The target is large ribosomal subunit protein bL9 from Candidatus Jorgensenbacteria.

Target sequence: MKIILLNDVKGLGRKEDVKEVKDGYARNFLLPRKLAEPATAAAVARVASLKARRAQEREKHLTRAAAEVEKLAAIPLQFHARAGEKGELFGSVTAEDIATLLKERGIAEVREVRMTPLRALGEHAVELDFGEGIKKTVTVTVLRAE

Starting minibinder sequence: HLTREEREEERRELRVQLIILAIQFSDASPKQKKQIVKELRKALKELAKVPEGSPALKRLVKKLKRKSPKEAEKFIKEIKKFLKEDKD

All structures and binding outcomes here were predicted from modelled interfaces, not measured.

## Candidate 1: D27N

Binder D27, in helix 1, formed a salt bridge with target K136. The D27N variant was predicted to bind about as strongly as the starting design, which remained the running best. N27 hydrogen-bonded to the same lysine, suggesting that a neutral polar partner could stand in for the acid.

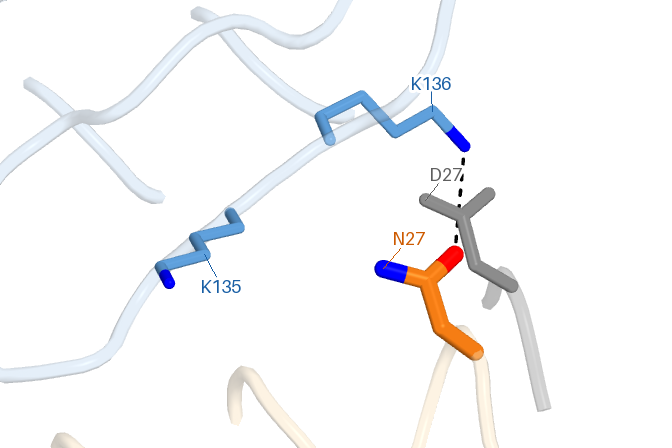
D27N near target K135 and K136, with the old side chain gray, the new one orange and target residues blue. Dashes in these pictures mark polar contacts in a single prediction; the text goes by what most predictions agree on, which may be fewer bonds.

## Candidate 2: Q24L

Binder Q24, also in helix 1, had no consistent contact with the target. The predicted call on Q24L was better, and it became the running best. L24 only grazed target G133, too little to explain the gain, though leucine may suit the neighborhood of the target's nonpolar I134.

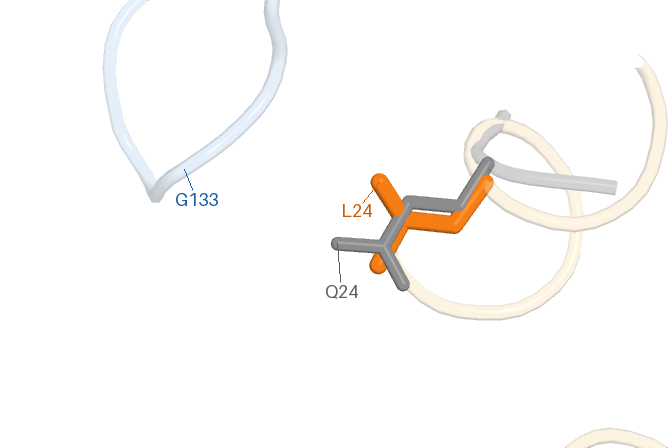
Q24L beside target G133.

## Candidate 3: D27K

This edit reversed the charge of binder D27, the partner of target K136. With D27K, the modelled complex seemed far more loosely bound, and the edit was dropped. No reliable binding geometry emerged. Since neutral asparagine had been tolerated, repulsion between the two lysines was a likelier cause than the missing salt bridge.

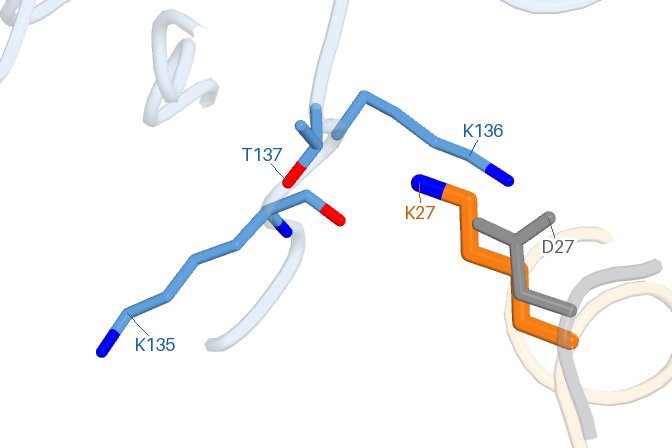
D27K laid onto the earlier design's pose, near target K135, K136 and T137.

## Candidate 4: I20V + K80E

Binder I20 rested against target L62 and E132, while K80, in helix 4, paired with target E70. The verdict was sharply reduced predicted binding, and neither edit was kept. The model could not settle on a placement. Valine may have left a gap, or glutamate may have repelled E70, but the effects could not be separated.

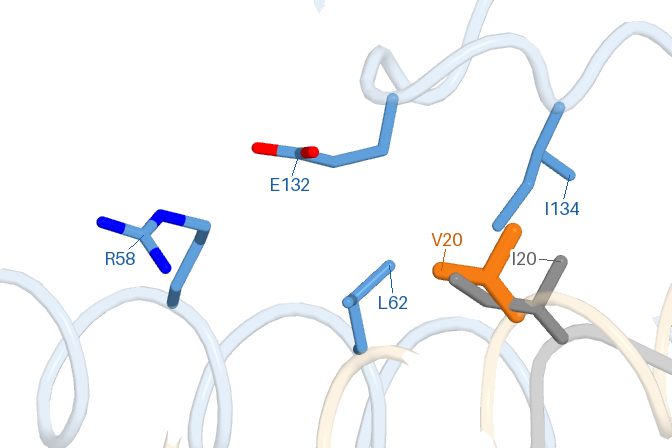
I20V among target R58, L62, E132 and I134.

## Candidate 5: E9A

Binder E9, early in helix 1, brushed target A52 and A55. The E9A variant was predicted to bind more strongly and joined Q24L in the running best. A9 made no persistent contact. Perhaps it helped to remove a charge from beside nonpolar methyl groups, or alanine steadied the binder's helix.

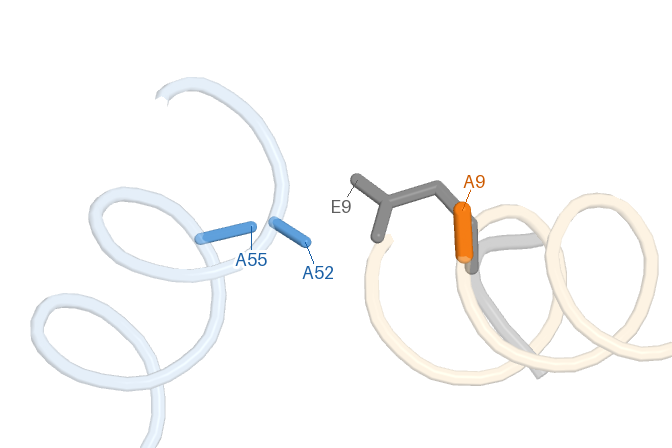
E9A opposite target A52 and A55.

## Candidate 6: R12Y

Binder R12 lay along target A55, Q56 and E59, forming a salt bridge with E59. For R12Y the computed call was worse, so the running best stood. Y12 covered the same residues and hydrogen-bonded to Q56, while binder E5, E8 and A9 picked up contacts. These apparently did not offset the lost charge pair in this setting.

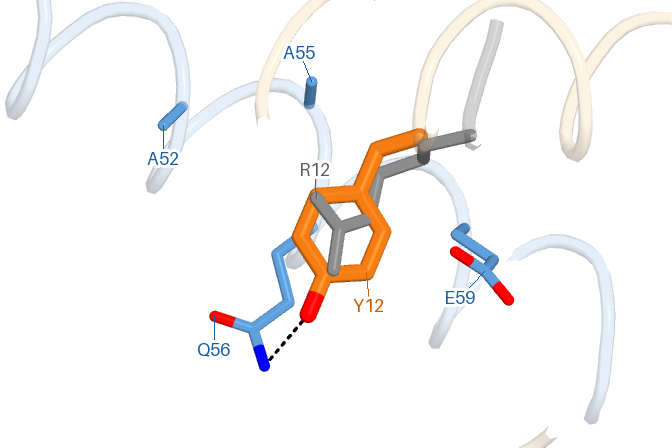
R12Y with target A52, A55, Q56 and E59.

## Candidate 7: I23R + L24F

Binder I23 nestled against target A66, V69 and I134, and L24 now also touched I134. With I23R + L24F, the complex seemed much more loosely bound in the prediction, and both edits were discarded. There was no dependable pose to inspect. Burying arginine in a nonpolar patch is usually costly, but crowding by phenylalanine could also have contributed.

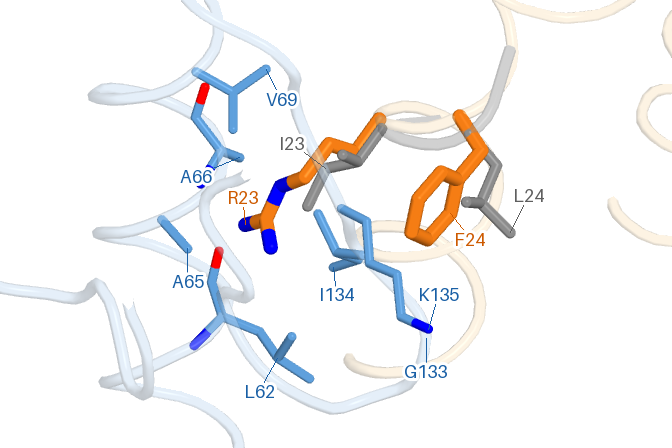
I23R + L24F laid onto the earlier design's pose, near target L62, A66, V69 and I134.

## Candidate 8: R12Y + V16A

Binder R12 still bridged to target E59, and V16, one turn along, pressed against target E59 and L62. The verdict on the pair was improved predicted binding, and both edits entered the running best.

Y12 again hydrogen-bonded to Q56, and A16 lightly touched target R58, E59 and L62. Binder E5, A9 and I19 gained contacts with target S49, A52 and E59, respectively. Because R12Y alone had fared worse, V16A made the difference, possibly by letting the helices settle closer. It was never tested without the tyrosine.

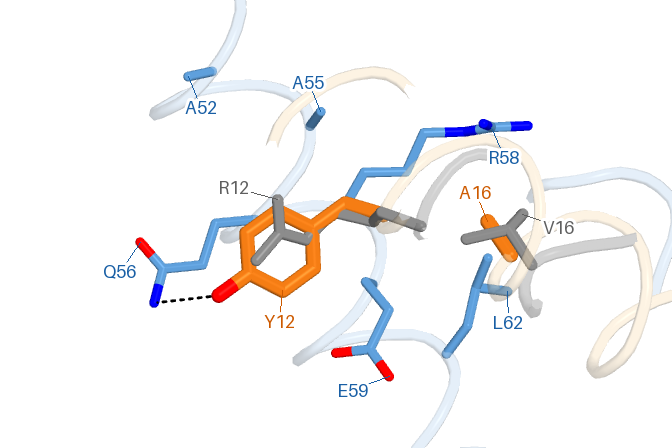
R12Y + V16A facing target A55, Q56, R58, E59 and L62.

## Candidate 9: I19P

Binder I19, midway along helix 1, contacted target E59, L62 and T63. The I19P variant was expected to bind less strongly than the running best and was set aside. P19 retained L62 and T63 but not E59, and binder I20 lost target E132, although A16 and L83 gained contacts. Proline lacks the backbone NH that a helix needs, so it probably distorted this stretch.

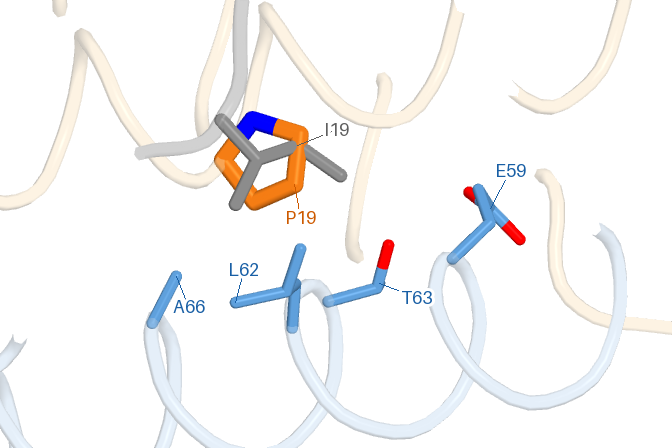
I19P near target E59, L62, T63 and A66.

## Candidate 10: Y12S

Binder Y12 spanned target A55, Q56 and E59, with a hydrogen bond to Q56. The predicted call on Y12S was no real difference, and tyrosine stayed. S12 kept touching A55 and hydrogen-bonded to E59 instead. With alanine at binder position 16, the aromatic ring thus appeared dispensable.

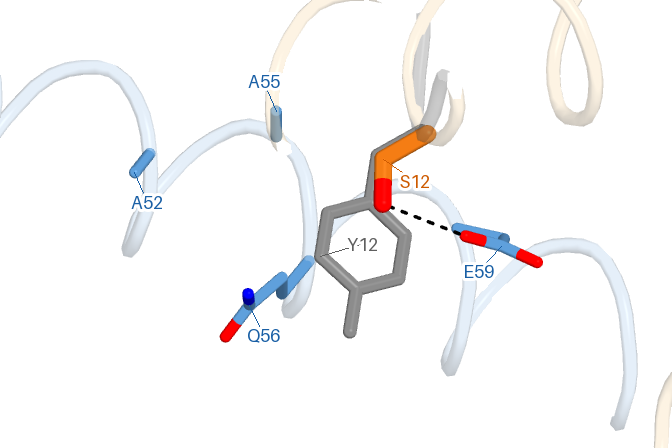
Y12S alongside target A52, A55, Q56 and E59.

## Candidate 11: E8K

Binder E8 made only glancing contact with target A52. With E8K, the modelled complex seemed about as tightly bound, and the edit was not adopted. K8 leaned more fully on A52, while the distant salt bridge from binder K80 to target E70 disappeared. Charge probably mattered little opposite an alanine.

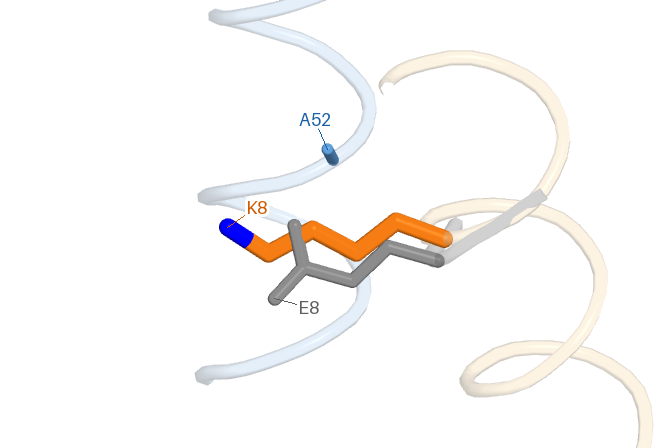
E8K next to target A52.

## Candidate 12: E5K + R15N

Binder E5 touched target S49, and R15 formed a salt bridge with target E59. The verdict was reduced predicted binding, leaving the running best unchanged. K5 reached target A48 as well as S49. N15 offered E59 a hydrogen bond in place of the charge pair, and binder Y12 and I19 lost hold of that glutamate. Weaker engagement of E59 was a plausible cause, though neither edit was tested alone.

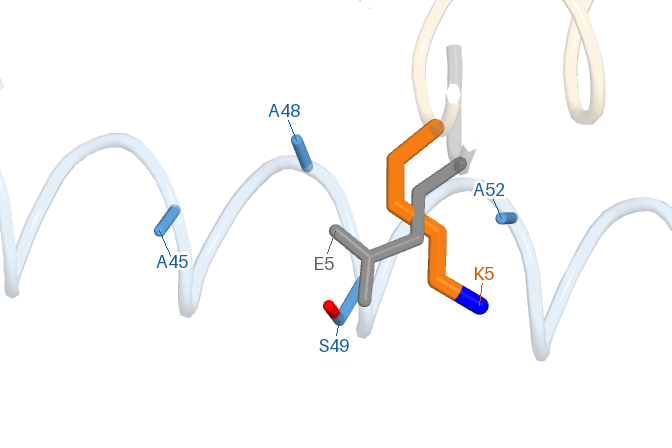
E5K near target A45, A48, S49 and A52.

## Candidate 13: D88E

Binder D88, at the C-terminal tail, had no lasting target contact. The D88E variant was predicted to bind about as strongly as the running best and was not retained. E88 likewise stayed unengaged, as might be expected of a similar acid on a loose end.

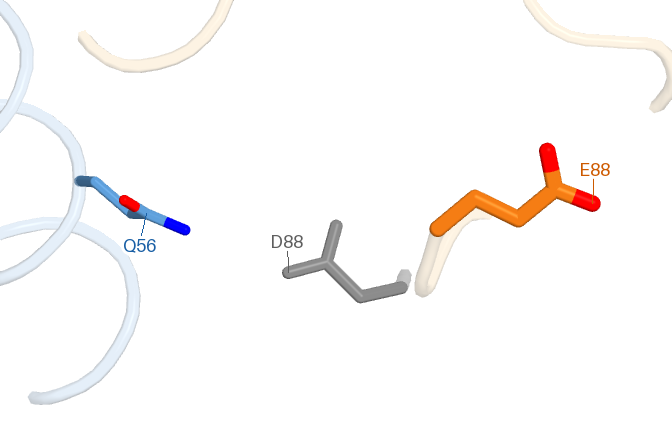
D88E shown with target Q56.

## Candidate 14: A16L

Binder A16 sat lightly against target R58, E59 and L62. The computed call on A16L was far worse, so alanine stayed. The variant had no trustworthy docked arrangement. Together with the earlier gain on replacing valine, this suggested a tight space between the helices that leucine overfilled.

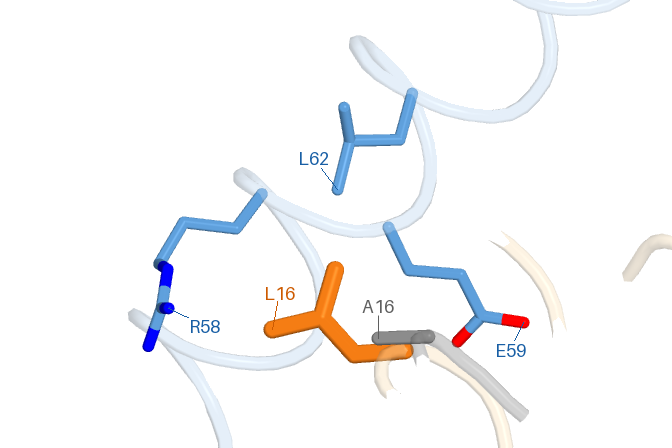
A16L facing target R58, E59 and L62.

## Candidate 15: R15L

Binder R15 lay against target E59 and paired with its charge. With R15L, the predicted complex seemed more loosely bound, and arginine was kept. L15 scarcely reached E59. Binder K87 took up a salt bridge to it and touched target T63, apparently without compensating. As with the variant carrying R15N, the result pointed to a preference for positive charge at position 15.

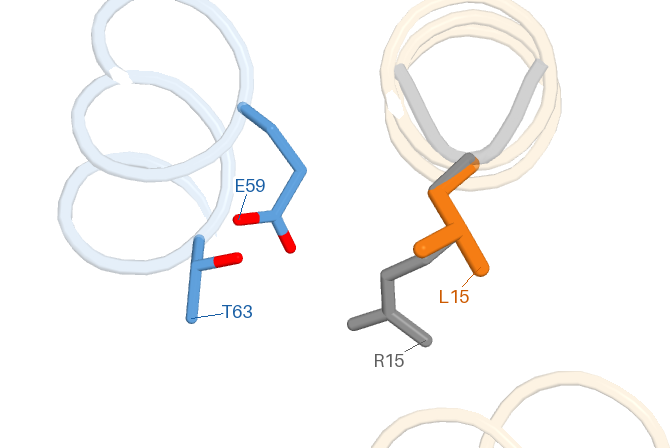
R15L near target E59 and T63.

## Candidate 16: E5N

Binder E5 met target S49 at the edge of the interface. The verdict on E5N was essentially unchanged predicted binding, and it was not carried forward. N5 touched target A48 and S49, while binder E13 gained contact with target A55 and a salt bridge to R58. The added contacts brought no clear benefit, and the acid at position 5 seemed optional.

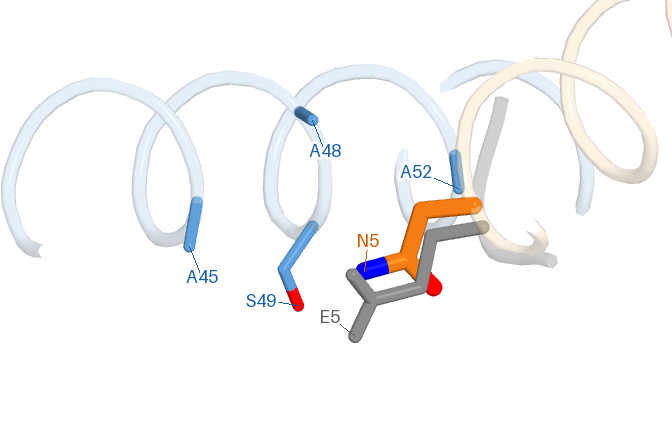
E5N with target A45, A48, S49 and A52.

## The final design and the target's preferences

The overall best was candidate 8, carrying E9A + R12Y + V16A + Q24L. It was predicted to bind far better than the start, with a confidently modelled interface.

Final sequence: HLTREEREAERYELRAQLIILAILFSDASPKQKKQIVKELRKALKELAKVPEGSPALKRLVKKLKRKSPKEAEKFIKEIKKFLKEDKD

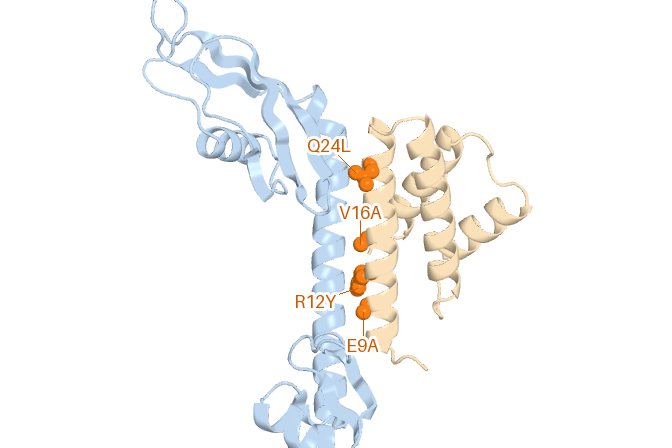
The final complex, with the target pale blue, the binder pale orange and side chains that differ from the start as orange spheres.

The predictions favor a continuous binder helix 1 laid along the target's helix. Isoleucines at binder positions 19, 20 and 23 supply the nonpolar core against target L62, T63, A66 and I134, and leucine is preferred over glutamine at 24. Small side chains suit positions 9 and 16, and with A16 in place, either tyrosine or serine serves at 12.

Around that core, the models favor arginine at binder position 15 for target E59, and an acid or neutral amide at 27 for target K136. Binder K80 pairs with target E70, although its importance was never isolated. Positions 5, 8 and 88 appear more forgiving.

The predictions argue against bulk at binder position 16, proline at 19, lysine at 27 and loss of the charge at 15. I20V + K80E and I23R + L24F are also disfavored, though only as pairs.